Student: Which surface of the target does this nanobody cover?

Tutor: The target is a bacterial hydrogenase formation chaperone of the HypC/HybG/HupF family. The site spans strands and neighbouring loops, where leucines and a phenylalanine lie among histidines and other polar residues. All structures and outcomes here come from computation, not from measurement.

Student: The target sequence is MCVAVPGKIVAIDESLMATVDFGGSSRDVSVSLLNSPAVGDYVIVHAGFALHKVDPKEAEQTIELMASILNEPSRPE

The starting nanobody is QLQLVESGGGLVQAGGSMRLSCAASRNSDFAYLGWHRQAPGKQRELVAKIVFGNPSYQDSVKGRFTISRDNTKNTVYLQMNSLKVEDTAVYYCAALSFDDFLLYWGQGTQVTVSS

This is the structural model for those sequences.
């Protein structure tokens, strides 16, 4: 049902709610499960929670792909 | 309606070992299972977690702590070895279920490490 999606933290408030950018859209996400969450961290998000920090280069490539072409790899042959 | 109950905490001497248990009230598939801790005057911090079945650890506990899951008993364990005074905290179990997408927390178990 929910897909784990990479995103970049662009803001964090006092209650550990973050604004996470998913390559052209942003959503509020809890970062309460992370140690030392910071603006600029890349995270995997599931069900409104950041579950894990991820490698920035790998995450950035995925976010850019999703933002530019969505899910075109399932195109029939 | 998922309930998480921690047990196994207590007093232990530095260098000792202790195993915490977190029993879930029903069998479920979990996207996240984690142990967090909060020492007096400090913020709650992640200790160890299993995310989509993959364990990982805070740097300060790597090699000393092991998180594991017994699927037959709906129980998550934290094995803590070579305990240090700085490991003293209330330890909380956290779970995010695929069934309802809610984050559940236990009420915590105290771990006290004396020198």
């Amino acid at each position: 049902m929910c897909v784990a999606v990479p995103g970049k933290i662009v803001a964090i408030d006092e209650s550990l709610m973050a604004t996470v950018d998913f390559g052209g859209s942003s959503r509020d996400v809890s970062v309460s499960l992370l140690n030392s969450p910071a603006v600029g961290d890349y995270v995997i998000v599931h069900a409104g929670f950041a579950l894990h920090k991820v490698d920035p280069k790998e995450a950035e490539q995925t976010i850019e792909l999703m933002a530019s072409i969505l899910n075109e790899p399932s195109r029939p042959e | 309606q998922l309930q998480l109950v921690e047990s196994g905490g207590g007093l232990v001497q530095a260098g000792g070992s202790m195993r915490l248990s977190c029993a879930a009230s029903r069998n479920s598939d979990f996207a996240y299972l984690g142990w967090h801790r909060q020492a007096p005057g400090k913020q709650r911090e992640l200790v160890a977690k299993i995310v989509f079945g993959n364990p990982s650890y805070q740097d300060s506990v790597k090699g000393r702590f092991t998180i594991s899951r017994d699927n037959t008993k709906n129980t998550v364990y934290l094995q803590m070895n070579s305990l240090k005074v700085e490991d003293t905290a209330v330890y909380y179990c956290a779970a995010l279920s695929f069934d309802d997408f809610l984050l559940y927390w236990g009420q915590g178990t105290q771990v006290t490490v004396s020198s």

Numbering runs sequentially along each chain, without an antibody scheme. Each round modifies the template, meaning the best design so far. What comes of the binder replacements Y to E at position 32, in CDR1, and F to M at position 52, in CDR2?

Tutor: The starting binder has no reliable placement on the target, so neither old residue has contacts to describe. The pair is predicted to be deleterious. The variant's placement is also uncertain, leaving the cause open.

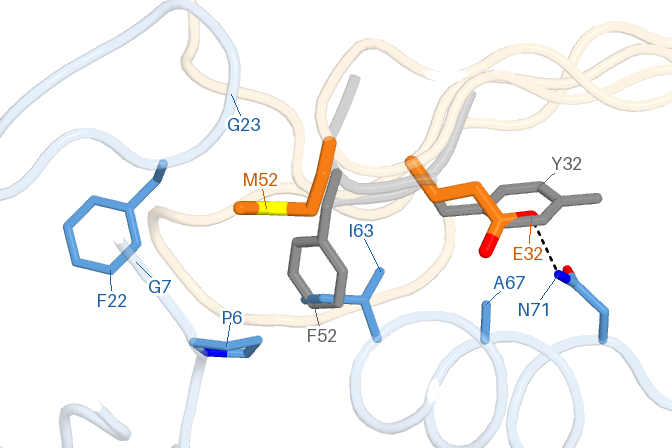
Y to E at position 32 and F to M at position 52, with the old binder overlaid on the new pose, old side chains gray, new ones orange, and target residues including F22 and I63 blue. In every panel, a dashed line is a polar contact in that particular model; the text goes by what most predictions agree on, which may be fewer bonds.

Student: What about Y to F at position 32 with L to V at position 96, in CDR3?

Tutor: Neither old residue has a dependable partner. By the model, this variant is less likely to bind. One replacement removes a hydroxyl and the other shortens a side chain, but their effects cannot be separated.

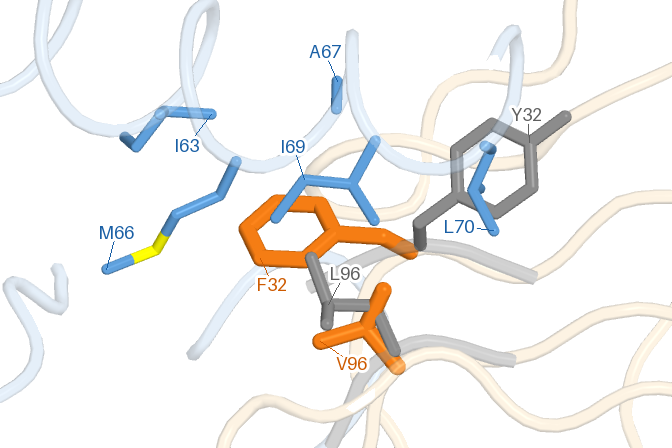
Y to F at position 32 and L to V at position 96, overlaid near target M66, I69 and L70.

Student: And F to E at position 52 alone?

Tutor: With F52's surroundings unknown, the replacement is predicted to be deleterious. Trading the ring for a charge leaves the pose unresolved, so contacts offer no explanation.

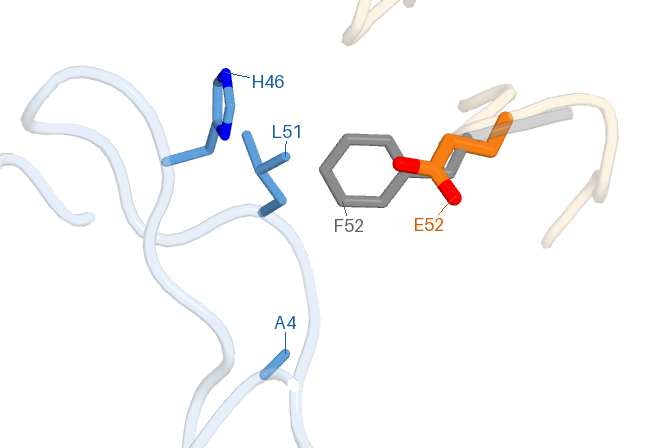
F to E at position 52, with target A4, H46 and L51.

Student: How does L to A at position 103, in CDR3, fare?

Tutor: L103 has no assignable contacts in this template. The modelled interface deteriorates. Alanine offers less hydrophobic surface, though without a settled pose that reason is a guess.

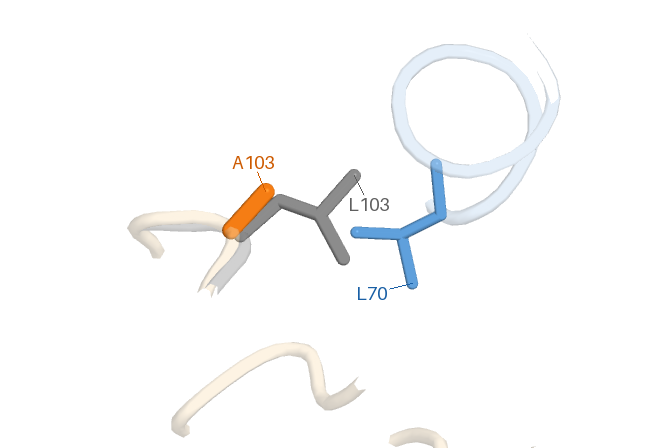
L to A at position 103, overlaid near target L70.

Student: What does L to P at position 96 do?

Tutor: L96's partners are equally uncertain, and predicted binding becomes less likely. There is still no trustworthy pose. Proline restricts the backbone and might distort the base of CDR3.

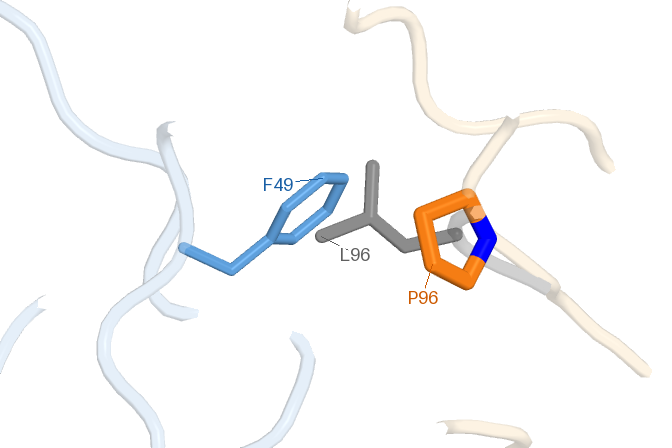
L to P at position 96, overlaid near target F49.

Student: And K to Y at position 49, in CDR2?

Tutor: K49 cannot be placed against the target either. Exchanging its flexible, charged side chain for a ring is predicted to be deleterious, for no visible structural reason. The starting design remains the template.

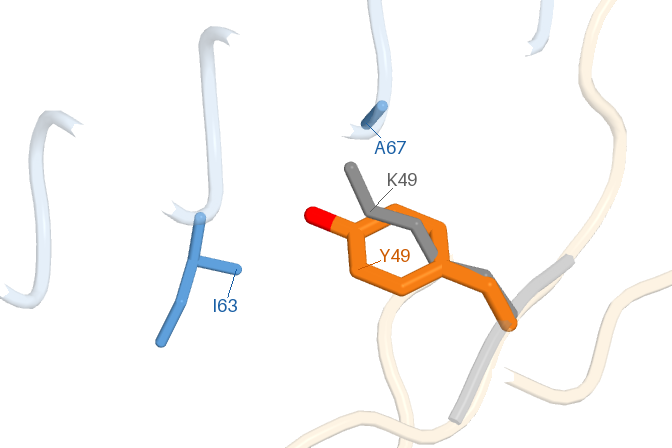
K to Y at position 49, overlaid near target I63 and A67.

Student: What happens with F to E at position 52 plus F to E at position 101, in CDR3?

Tutor: Neither phenylalanine has defined contacts. The modelled interface improves greatly, and this becomes the template. The binder now takes a well-defined pose, with its E101 against target A47 and its E52 making no lasting contact. Since E52 alone is unfavorable, the replacement at 101 appears decisive, though it may need E52 alongside it. Perhaps removing an exposed hydrophobic ring helps CDR3 settle into one arrangement.

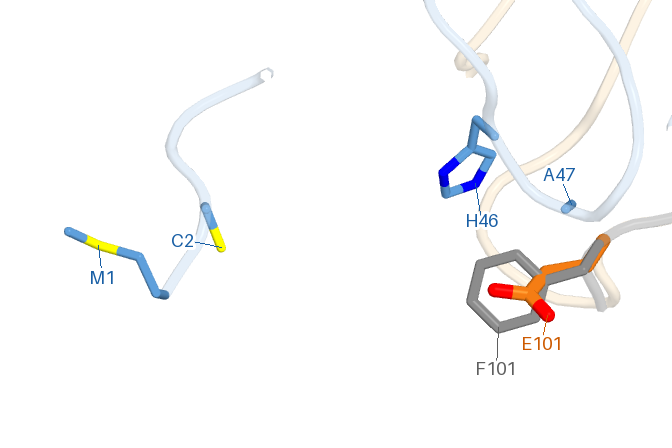
F to E at position 101, with target M1, C2, H46 and A47.

Student: On that template, what about Y to V at position 32 and F to M at position 98, in CDR3?

Tutor: Binder Y32 rests on target L33 and L51, and binder F98 on target H46. The pair is predicted to be strongly deleterious. V32 still reaches both leucines, but M98 only grazes H46. Binder A31 loses H46 too, while binder K49 gains a hydrogen bond to the target's L33 backbone. Poorer coverage of H46 may be the cost, though neither replacement can be blamed alone.

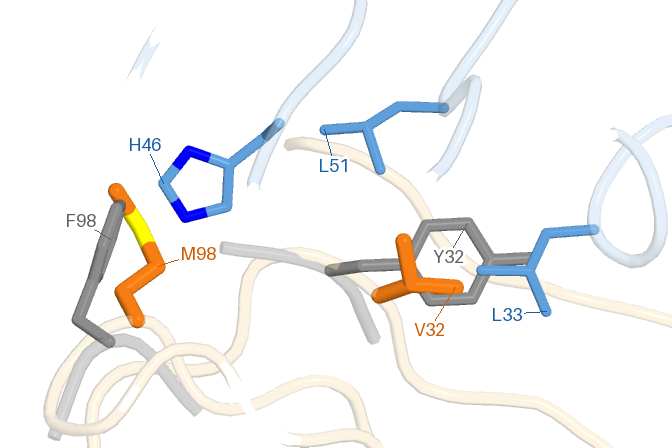
Y to V at position 32 and F to M at position 98, with target L33, H46 and L51.

Student: And Y to M at position 32 by itself?

Tutor: The tyrosine bridges target L33 and L51, and with methionine there the modelled interface deteriorates. M32 touches only L33. Again binder A31 leaves target H46, and binder K49 bonds to the L33 backbone. The broad ring probably both spans the leucines and holds CDR1 in position.

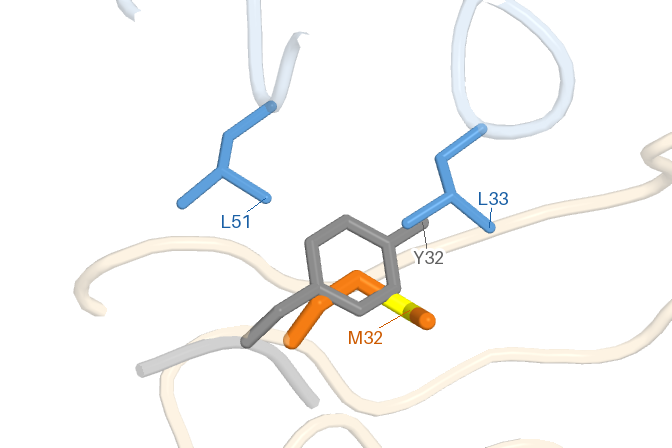
Y to M at position 32, with target L33 and L51.

Student: What about Y to L at position 32?

Tutor: That replaces the same bridge between the target leucines. The model makes binding far less likely, and the pose is no longer reliable. Hydrophobicity alone seems insufficient here: branched leucine lacks tyrosine's flat shape and reach.

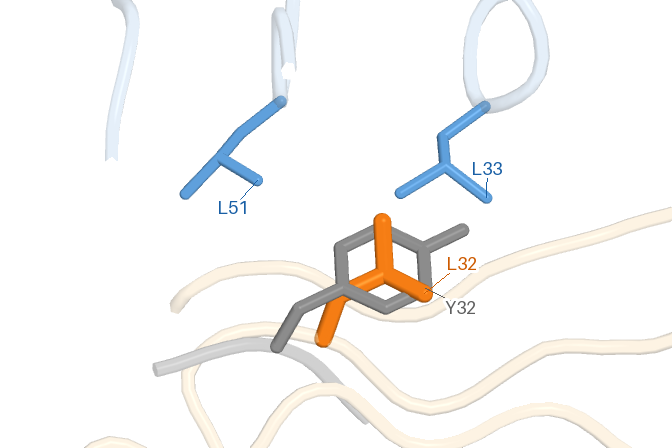
Y to L at position 32, with target L33 and L51.

Student: How do L to K at position 96 and L to F at position 103 fare together?

Tutor: Binder L96 nestles against target H46, A47 and F49, while binder L103 meets target L33 and F49. The modelled interface deteriorates sharply, and the binder loses its defined placement. Burying a charge, crowding the site with a ring, or both could be responsible.

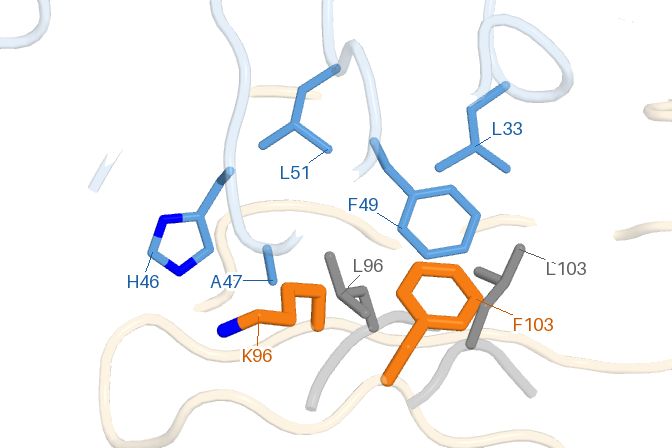
L to K at position 96 and L to F at position 103, with target L33, H46, A47 and F49.

Student: And F to L at position 98?

Tutor: F98 lies against target H46. The replacement is predicted to be beneficial and joins the template. L98 keeps the same partner, so the contacts alone do not explain the gain. A smaller, branched side chain may fit more comfortably beside the histidine.

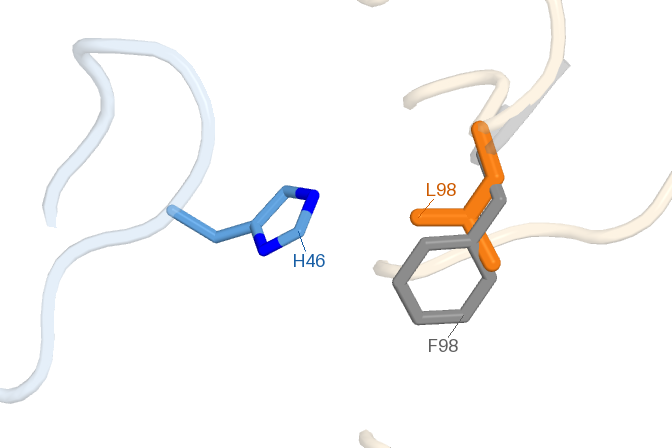
F to L at position 98, with target H46.

Student: What does V to M at position 51, in CDR2, do?

Tutor: Binder V51 touches target L51 and H52. The prediction is neutral, so the template keeps valine. M51 holds both contacts, binder K49 gains a hydrogen bond to target H52, and binder L96 reaches target L51. Extra contacts need not mean a better design, and the cost of ordering a flexible methionine may offset them.

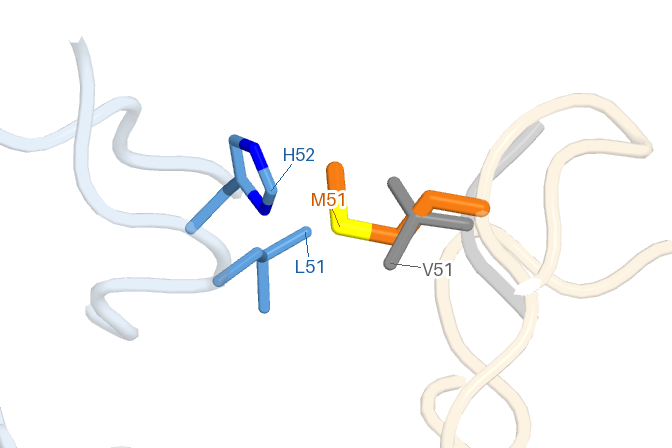
V to M at position 51, with target L51 and H52.

Student: What about K to L at position 49 with Q to R at position 58, both in CDR2?

Tutor: Binder K49 hydrogen-bonds to the backbone of target L51 and lies along target H52, while binder Q58 only brushes target N35. This variant is less likely to bind, by the model. R58 forms a hydrogen bond to N35 and L49 still touches H52, but the backbone bond is gone, and binder L96 loses target A47. Losing lysine's amino group plausibly outweighs the new bond, though the pairing prevents a firm attribution.

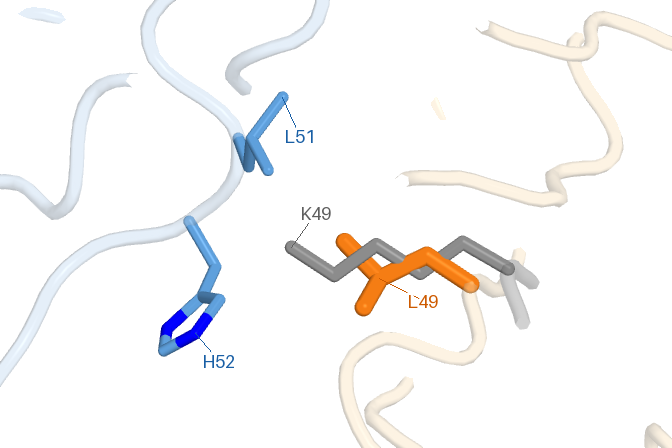
K to L at position 49, with target L51 and H52.

Student: And S to H at position 56, also in CDR2?

Tutor: S56 has no consistent contact with the target. The modelled interface improves, and the replacement is carried forward. H56 now leans on target H52, which also gains a hydrogen bond from binder K49. The ring probably fills space that serine cannot reach and may steady H52 for that bond.

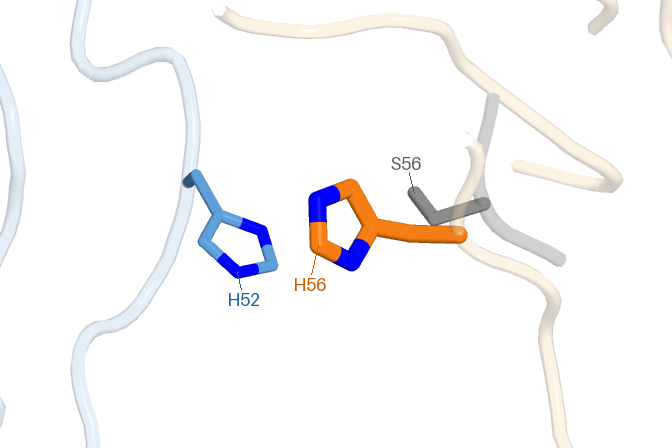
S to H at position 56, with target H52.

Student: What comes of L to V at position 103?

Tutor: L103 sits against target L33 and F49, and shortening it is predicted to be deleterious. V103 retains both partners, but binder L98 loses target H46. This suggests that CDR3 shifts to accommodate valine, at a cost elsewhere in the loop.

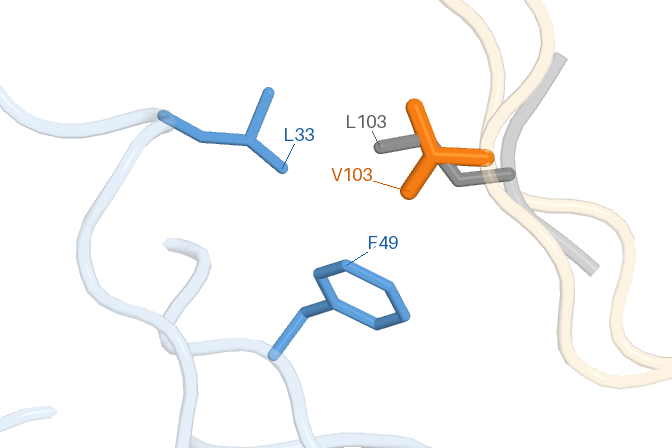
L to V at position 103, with target L33 and F49.

Student: Which design is best overall?

Tutor: The one carrying F to E at position 52, S to H at position 56, F to L at position 98 and F to E at position 101. Its modelled interface is confidently placed and far better than the start's.

Its sequence is QLQLVESGGGLVQAGGSMRLSCAASRNSDFAYLGWHRQAPGKQRELVAKIVEGNPHYQDSVKGRFTISRDNTKNTVYLQMNSLKVEDTAVYYCAALSLDDELLYWGQGTQVTVSS

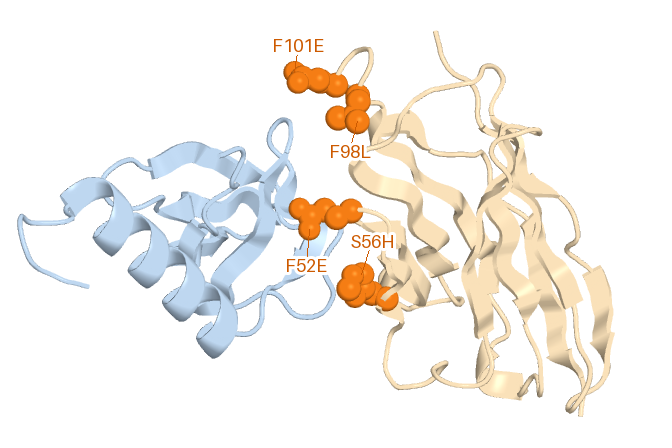
The final complex, with the target pale blue, the binder pale orange and side chains that differ from the start as orange spheres.

Student: So what does this target want from a binder?

Tutor: The predictions favor close-fitting hydrophobic cover over target L33, F49 and L51. In the binder, that means tyrosine at 32 and leucines at 96 and 103. Framework H36 and W105 also meet target L33, and the backbone of binder L46 hydrogen-bonds to target N35, though no round varies these.

Around target H46 and A47, where binder A31 also sits, the model prefers leucine at 98 and glutamate at 101 to phenylalanines, with E101 seen only alongside E52. At target L51 and H52, it favors a hydrogen-bonding lysine at binder position 49 and histidine at 56, and accepts valine or methionine at 51.

The predictions argue against non-aromatic side chains at 32, shorter ones at 103 and proline at 96. Less certainly, since the evidence comes from paired replacements, they also discourage a charge at 96 or giving up the bond from binder K49 to the target backbone.